The surface of the target that the binder covers is a patch of helices and connecting loops where greasy side chains sit among charged ones of both signs. The target is a PIN domain-containing protein from Phyllobacteriaceae; domains of this family are typically nucleases that cut RNA. The binder is a nanobody, a single antibody domain that makes most of its contacts through three loops, CDR1, CDR2 and CDR3. Every structure and outcome described here is computed by a structural model, not measured: likely, but unverified.

Target sequence: MPLAVDTNVLARALVDDGSEQAAESRRCMIANEIYVPDSVLLETEWVLRSRLKLSREEINALFAGLLSVPSTTFENKRRMADVVVAHKEGLDFADALHLHSAKGCDAMLTYDEEFIRRSRKIAGATPVRKP

Starting binder sequence: QVQLQESGGGLVQAGGSLRLSCAASGSSPRINAMGWYRQAPGKQRELLASIIGLGTIVYADSVKDRFTISRDNAKNTVYLQINSLKPEDTAVYYCNSGDYSDLDGADEYWGQGTQVTVSS

Modelled complex:
Amino acid sequence: MPLAVDTNVLARALVDDGSEQAAESRRCMIANEIYVPDSVLLETEWVLRSRLKLSREEINALFAGLLSVPSTTFENKRRMADVVVAHKEGLDFADALHLHSAKGCDAMLTYDEEFIRRSRKIAGATPVRKP
Amino acid sequence: QVQLQESGGGLVQAGGSLRLSCAASGSSPRINAMGWYRQAPGKQRELLASIIGLGTIVYADSVKDRFTISRDNAKNTVYLQINSLKPEDTAVYYCNSGDYSDLDGADEYWGQGTQVTVSS
């Protein structure tokens, strides 16, 4: 039976600051099958970027590492791998998640010009355009 | 409050090596990440290497074969060994750190920078 993690548990496991909370989070994630909801991963990215001031490259490396842990599961692991690649290629993490969650749709609609422009670099992705 | 002081820059011939140091001082006992950036004239500042928390290490693809980051926790010092230097590595090298007490926020700190000049 997998255990789901909340954002603060995941953030502490990813960024081990030497605290007891970090040690507990890491021990729990090692000893169990862990489920990470997409919403938790999205919020964790925001915490890492906005609160902890980590760079795109640092966050990308942490998430790529998380994907490599066999006992960690996601809503769709292949989709999340694609999200991590798109993020490395320059999409904001949220945009990458939205884009790959819309697989099978005719288009992703947005007013965000940067999202439109950056999505063109992502091979095989759902077309992104204005309404 | 954290203060960062870089050292170890200078003039070196192509193919040579330097070891940059960044000493952290101040009142904070913990640092989320410490890293090295560089900025060449007219270019954007770019991440070279970072140590996140207690041990996850990130390298930029452009330097991962030639640069090595390490940390001496007892001295609160982060090092960047830069090998096989090329004229293109000429830049000001900056140390960066984040500092926090929990997940609610962090202050970001930058050093003054140390010049590395690689002659052909």
């Amino acid at each position: 039976m997998p255990l789901a993690v909340d954002t603060n548990v995941l953030a502490r496991a990813l960024v081990d600051d030497g605290s007891e909370q970090a040690a507990e989070s890491r021990r729990c994630m090692i000893a169990n099958e862990i489920y990470v909801p997409d919403s938790v991963l999205l919020e964790t990215e925001w915490v890492l970027r906005s609160r902890l001031k980590l760079s795109r490259e640092e966050i990308n490396a942490l998430f790529a590492g998380l994907l490599s842990v066999p006992s960690t599961t996601f809503e769709n692991k292949r989709r999340m791998a694609d999200v991590v690649v798109a993020h490395k290629e320059g999409l904001d993490f949220a945009d990458a998640l939205h884009l790959h969650s819309a697989k099978g749709c005719d288009a992703m609609l947005t007013y965000d010009e940067e999202f439109i422009r950056r999505s063109r670099k992502i091979a095989g992705a759902t077309p992104v355009r204005k309404p | 409050q954290v203060q960062l002081q870089e050292s170890g820059g200078g003039l070196v011939q192509a193919g040579g090596s330097l070891r940059l140091s960044c000493a952290a001082s101040g009142s904070s006992p913990r640092i989320n990440a410490m890293g090295w950036y560089r900025q060449a004239p007219g270019k954007q500042r770019e991440l070279l290497a970072s140590i996140i928390g207690l041990g996850t290490i990130v390298y930029a693809d452009s330097v991962k074969d030639r640069f090595t980051i390490s940390r001496d926790n007892a001295k609160n010092t982060v090092y960047l060994q830069i090998n096989s230097l090329k004229p293109e590595d000429t830049a000001v090298y900056y140390c960066n750190s984040g500092d926090y007490s929990d997940l609610d926020g962090a202050d970001e700190y930058w050093g003054q920078g140390t010049q590395v000049t690689v002659s052909s």

Residues are numbered sequentially along each chain, so binder numbers do not follow an antibody numbering scheme. In the starting design, CDR2 covers one side of the patch: I52 lies against the target's V15, E58 and L62, S50 hydrogen-bonds to E58, and L54 pairs backbone to backbone with D16. CDR3 covers the other side, where Y100, L103 and A106 all meet the target's L52. R30 in CDR1 reaches the acidic D17. Each trial changes the reference, the best design so far, and an edit is carried forward only if the result is superior by the score.

The first trial is R30Y, in CDR1. In the reference, R30 lies against the target's D17 and forms a salt bridge with it. Predicted affinity is lower with tyrosine, and the reference stays as it is. The model gives no placement of Y30 that can be trusted, so its new contacts are unknown. A plausible reason is the lost charge, since tyrosine is neutral and cannot form a salt bridge with D17.

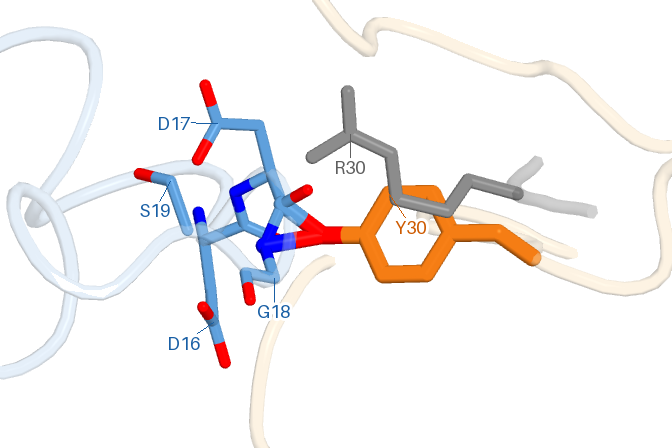
R30Y, with the old side chain in gray, the new one in orange and the target's D16, D17, G18 and S19 in blue. In every panel, a dashed line is a polar contact in that particular model; a bond that most other predictions lack is treated as absent in the text.

The second trial is G98L, in CDR3. Glycine has no side chain, and G98 makes no steady contact with the target. Computed binding goes up by a large margin, and G98L becomes part of the reference. L98 now rests against the target's K53, while the binder's L103 gives up its contact with L52. Probably the leucine adds apolar surface where the glycine offers none, and this outweighs the contact lost nearby.

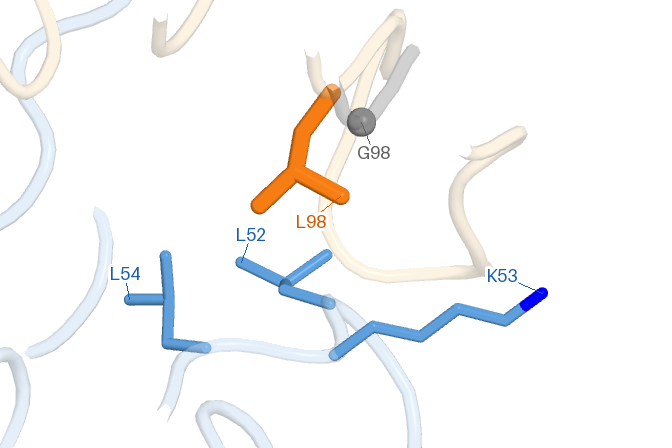
G98L, drawn with the target's L52, K53 and L54.

The next trial is T56Y, near the end of CDR2, where T56 touches the target's L62. The edit is inferior by the score and is not kept. This happens even though Y56 appears to gain: it still meets L62, adds A61, and its side chain hydrogen-bonds to the backbone of A61. The contacts do not explain the result.

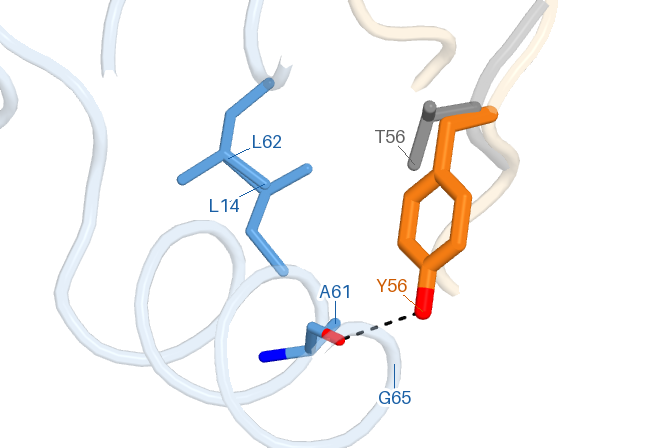
T56Y, drawn with the target's L14, A61, L62 and G65.

Two CDR3 edits come together in the following trial, D102I/G105I. D102 forms a salt bridge with the target's R12, and G105 only grazes R51 and L52. The pair is predicted to be strongly damaging, and the reference is unchanged. I102 lies against A11 and R12, I105 merely grazes R51 and K53, and L103 loses its contacts with A11 and R12. Loss of the acidic partner for R12 is a likely contributor, but the trial cannot separate the two edits.

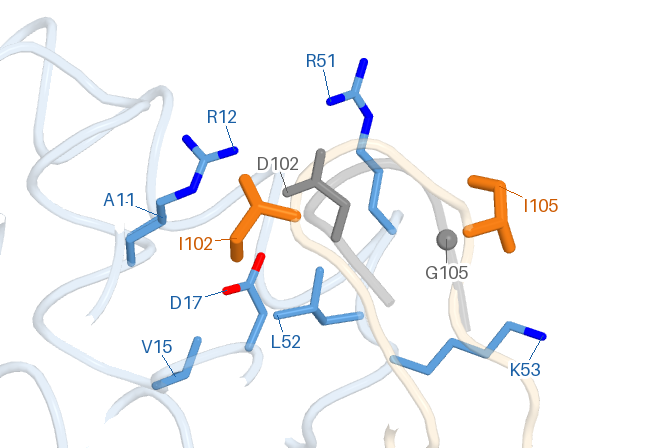
D102I/G105I, drawn with the target's A11, R12, V15, D17, R51, L52 and K53.

G53A adds a single methyl group in CDR2, at a glycine that sits at the edge of the target's V15 and D16. Predicted affinity is lower, and the glycine stays. A53 does make firmer contact with V15, L54 reaches R26 and V58 reaches E57. In exchange, S50 no longer lies against E58, I52 leaves V15 and T56 leaves L62. The extra methyl may shift the loop slightly, costing its neighbors more than it gains.

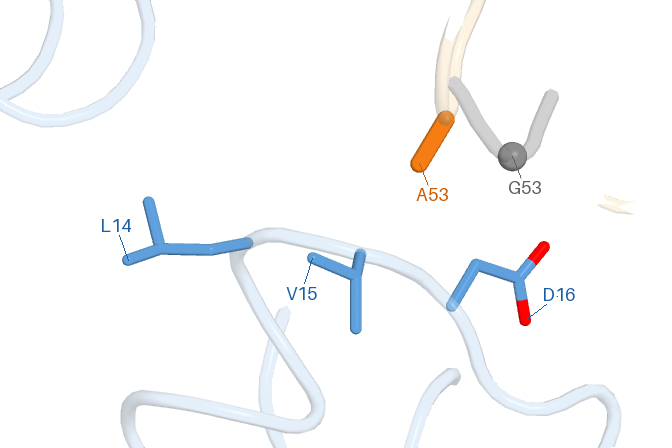
G53A, drawn with the target's L14, V15 and D16.

I52V trims one carbon from a central CDR2 side chain that touches the target's V15, E58 and L62. By the score the valine is inferior, so I52 is retained. V52 keeps L62 and picks up L54 of the target, but loses V15 and E58. Around it, R30 gains G18, the binder's L54 gains R26, and V58 trades A61 for E57. The shorter side chain probably fills this part of the surface less well.

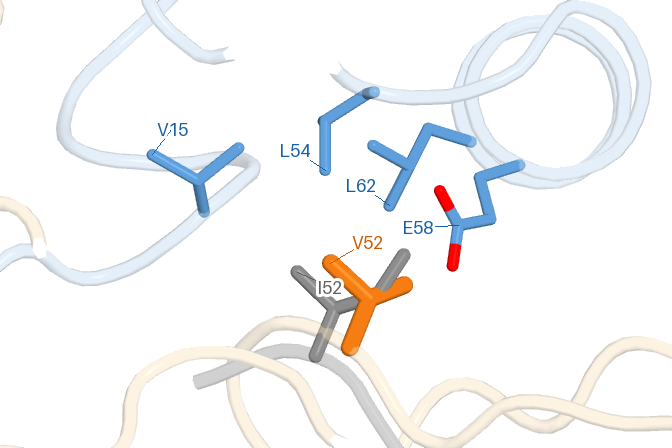
I52V, drawn with the target's V15, L54, E58 and L62.

Y100V replaces an aromatic ring in CDR3 with a small branched side chain. Y100 of the reference spans the target's V15, D17 and L52. Computed binding goes down sharply, and the edit is dropped. V100 holds on to L52 alone, although V58 gains a contact with E57. The likely reason is size: valine is too small to cover what the ring covers.

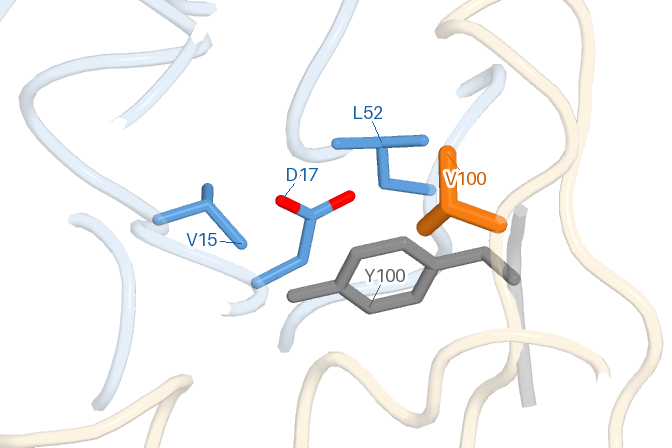
Y100V, drawn with the target's V15, D17 and L52.

R30G/L103R changes CDR1 and CDR3 at once. In the current reference, the side chain of R30 hydrogen-bonds to the backbone of the target's D17, and L103 lies among N8, A11, R12 and V47. The pair is far inferior by the score, and neither edit is kept. G30 and R103 both lack steady contact with the target. D104 forms a salt bridge with R51 and A106 meets K53, but V58 leaves E58, Y100 leaves V15, and D102 loses its salt bridge with R12. Putting a positive charge beside R12 is a probable cause of trouble, though the share of each edit is unknown.

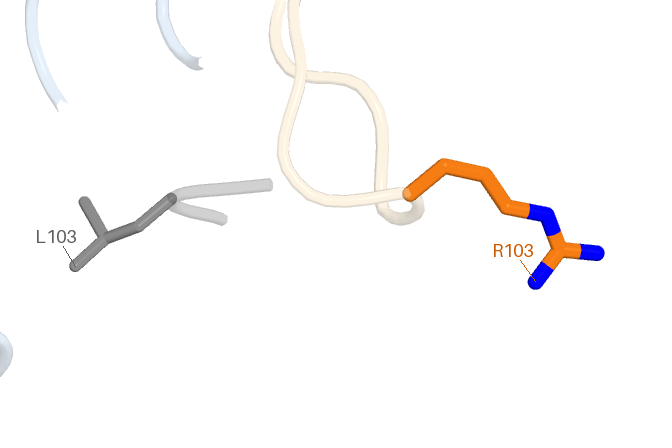
L103R, with the old binder laid onto the new pose and no target residue close enough to be drawn.

A106W puts the largest natural side chain in place of one of the smallest, late in CDR3. A106 pairs backbone to backbone with the target's R51 and rests against L52. The edit is predicted to be severely damaging, and A106 remains. The model does not settle on a reliable position for W106, so no contacts can be assigned to it. Bulk is the likely problem, because the alanine sits close to the target's backbone.

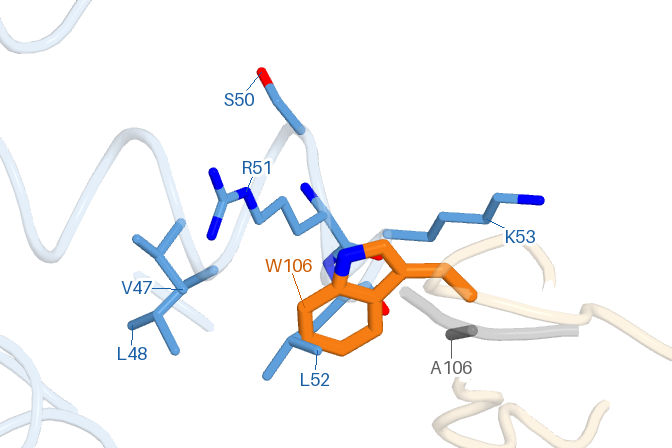
A106W, with the variant laid onto the earlier design's pose and the target's V47, L48, S50, R51, L52 and K53 drawn.

T56L returns to the end of CDR2, where T56 touches the target's L62. Predicted affinity is lower, and threonine stays in the reference. L56 still lies against L62, and V58 gains E57, but I52 loses V15. That loss may matter, yet the contacts at position 56 itself give no clear reason.

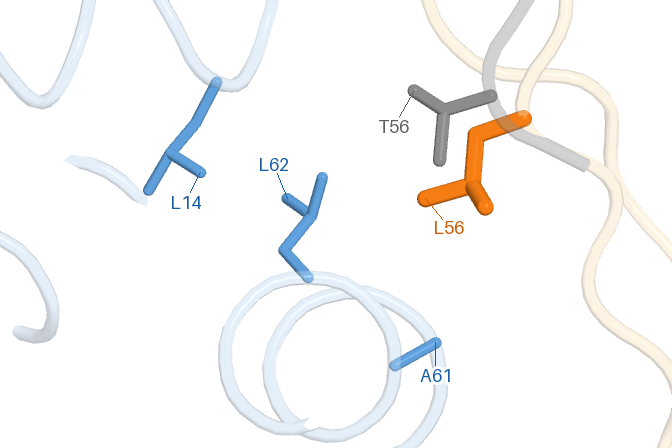
T56L, drawn with the target's L14, A61 and L62.

I52E places an acid where an apolar side chain meets the target's V15, E58 and L62. The result is much lower computed binding, and the reference keeps its isoleucine. No trustworthy position is found for E52. The chemistry offers a likely reason: a negative charge is poorly suited to a site lined by two greasy residues and another acid.

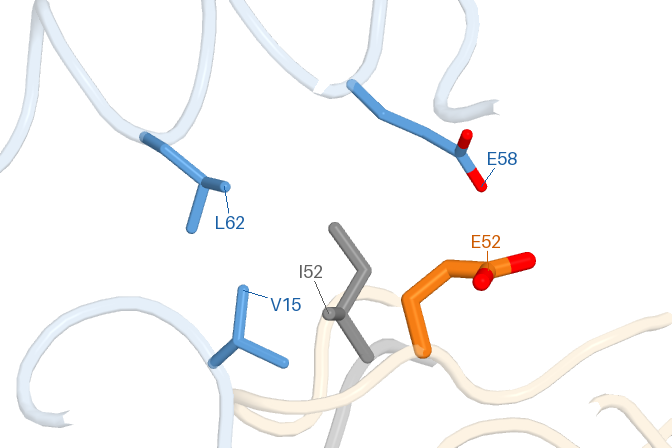
I52E, drawn with the target's V15, E58 and L62.

L54F enlarges a CDR2 side chain that lies against the target's D16 and G18, in a residue whose backbone pairs with that of D16. The edit is predicted to be tolerated, with no clear change in affinity, and L54 is kept. F54 reaches A13, L14, D16 and R26 but no longer has the backbone pairing. N32 now hydrogen-bonds to the backbone of D16, R30 gains G18, and V58 swaps A61 for E57; S50 leaves E58 and I52 leaves V15. Gains and losses seem to balance.

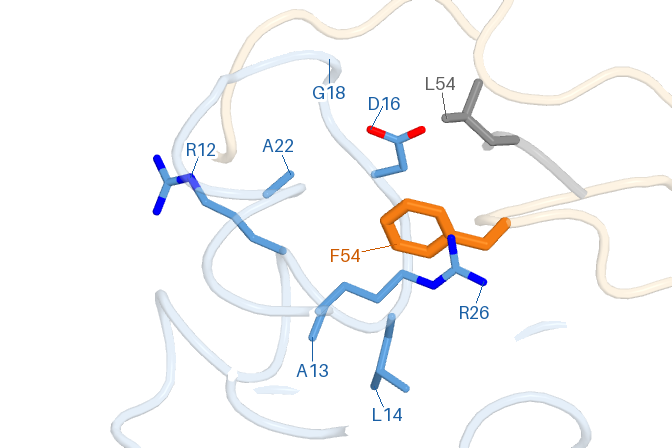
L54F, drawn with the target's R12, A13, L14, D16, G18, A22 and R26.

Y100F removes only the hydroxyl group from the CDR3 tyrosine, which touches the target's V15, D17 and L52. It is predicted to be advantageous, and F100 joins L98 in the reference. The phenylalanine keeps V15 and L52 and gives up D17. Apparently the ring, not the hydroxyl, supplies what matters most at this position.

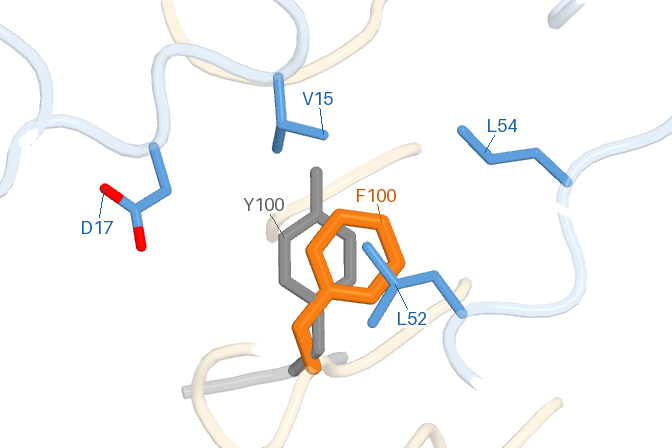
Y100F, drawn with the target's V15, D17, L52 and L54.

D104Q neutralizes an acid in CDR3 that only skims the target's R51. The score shows no meaningful difference, so the aspartate stays. Q104 skims R51 in the same way. With so little contact before or after, the charge probably contributes little here.

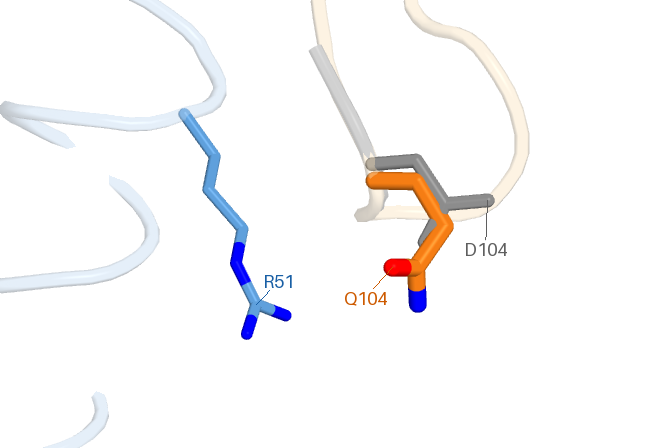
D104Q, drawn with the target's R51.

L54N swaps the greasy CDR2 side chain for a polar one. As before, L54 lies against the target's D16 and G18 and pairs with D16 through its backbone. The asparagine is inferior by the score and is set aside. Its side chain hydrogen-bonds to the backbone of L14 and rests against that residue, but the contacts with D16 and G18 are gone. Elsewhere N32 gains D17, and V58 exchanges A61 for E57. The new hydrogen bond probably does not repay the lost apolar contact and backbone pairing.

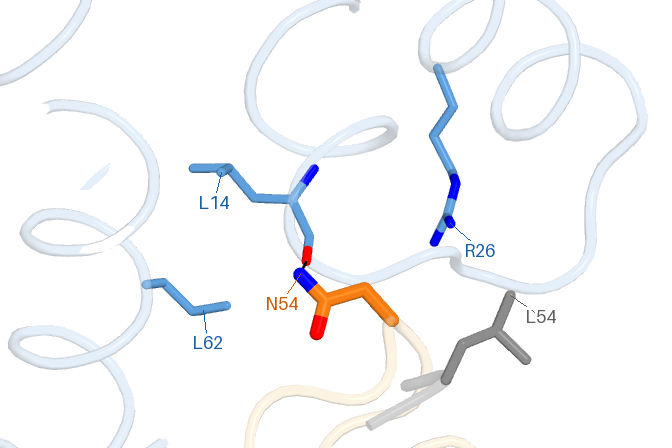
L54N, with the old binder laid onto the new pose and the target's L14, R26 and L62 drawn.

G53A is then tried on the newer reference, in which G53 skirts the target's V15, D16 and D17. Predicted affinity is lower, and the glycine is retained. A53 settles against D16 and V58 gains E57, but I52 loses V15 and L54 loses its backbone pairing with D16. As on the earlier reference, the methyl group seems to disturb the neighboring CDR2 contacts.

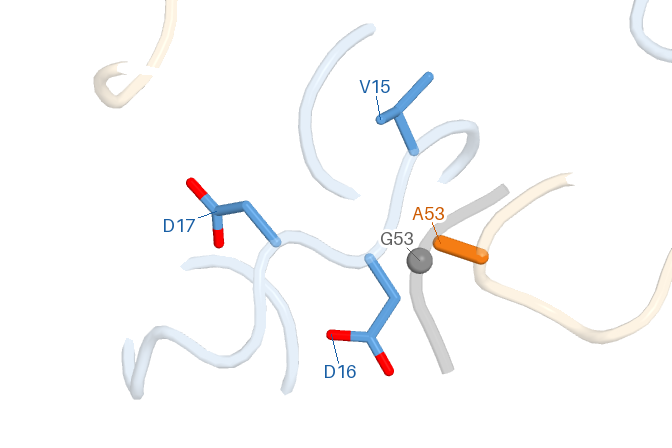
G53A on the newer reference, drawn with the target's V15, D16 and D17.

F100W/S101D changes two adjacent CDR3 residues. F100 lies against the target's V15 and L52, while S101 has no steady contact. Together the edits are superior by the score, and both enter the reference. W100 keeps V15 and L52, regains D17 and hydrogen-bonds to it; D101 still has no steady contact. L54 also gains D17, and T56 loses L62. The larger aromatic side chain, which can also hydrogen-bond, is a plausible source of the gain, but a share from S101D cannot be excluded.

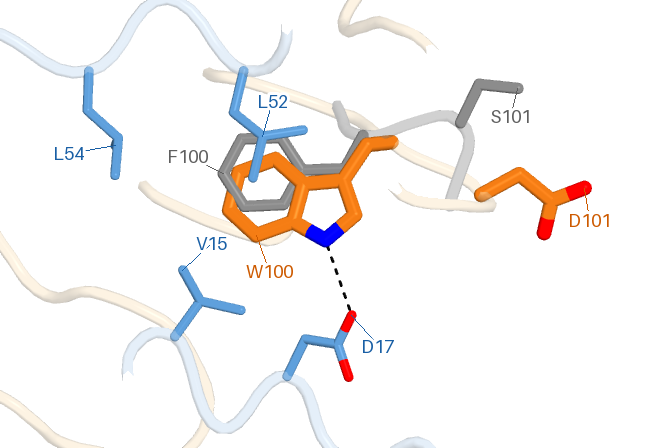
F100W/S101D, drawn with the target's V15, D17, L52 and L54.

D104E lengthens the CDR3 acid by one carbon while keeping its charge. D104 grazes the target's R51 and does little else. Computed binding is essentially unchanged, and D104 stays. E104 also just grazes R51, so the extra length appears to bring no useful new contact.

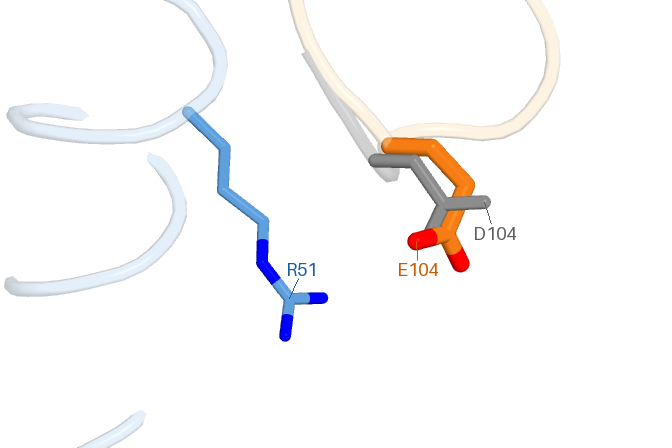
D104E, drawn with the target's R51.

The best design overall is therefore the reference left by F100W/S101D. It differs from the starting binder by G98L, Y100W and S101D, and its predicted affinity is much higher.

Final binder sequence: QVQLQESGGGLVQAGGSLRLSCAASGSSPRINAMGWYRQAPGKQRELLASIIGLGTIVYADSVKDRFTISRDNAKNTVYLQINSLKPEDTAVYYCNSLDWDDLDGADEYWGQGTQVTVSS

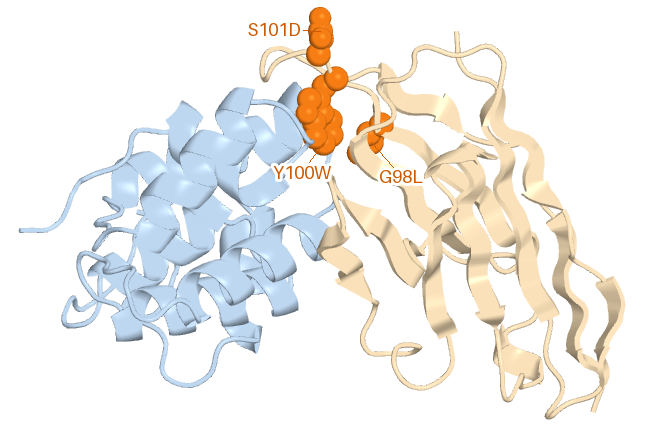
The whole final complex, with the target in pale blue, the binder in pale orange and the side chains that differ from the start as orange spheres.

The predictions favor a binder that covers this target's greasy patches closely while matching the charges around them. In CDR3, position 100 wants a large aromatic side chain against V15 and L52: valine is far too small, phenylalanine improves on tyrosine, and tryptophan does better still when it arrives with S101D. Position 98 favors leucine over glycine, and in the final model L98 touches K53 and L54. L103 sits against N8, R12 and L52, and D102 pairs with R12. An apolar residue at 103 and an acid at 102 look worth keeping, though both were changed only in combination with other edits. Position 106 should stay small, since its backbone bonds to R51 and K53. Position 104 matters little, at least for the glutamine and glutamate tried.

In CDR2, position 52 needs a full-sized apolar side chain facing V15, E58 and L62; a shorter one is worse and an acid much worse. Position 53 is best left as glycine. Position 54 accepts leucine or phenylalanine but not asparagine at equal predicted affinity, and threonine at 56 outscores both larger replacements for reasons the contacts leave open. S50 still bonds to E58 in the final model, but it was never varied. In CDR1, arginine at 30 is preferred to tyrosine, though its contact with D17 is not among the steady ones in the final model. The main things to avoid are bulk where the backbone sits close, acids near E58, and the loss of acidic partners for R12.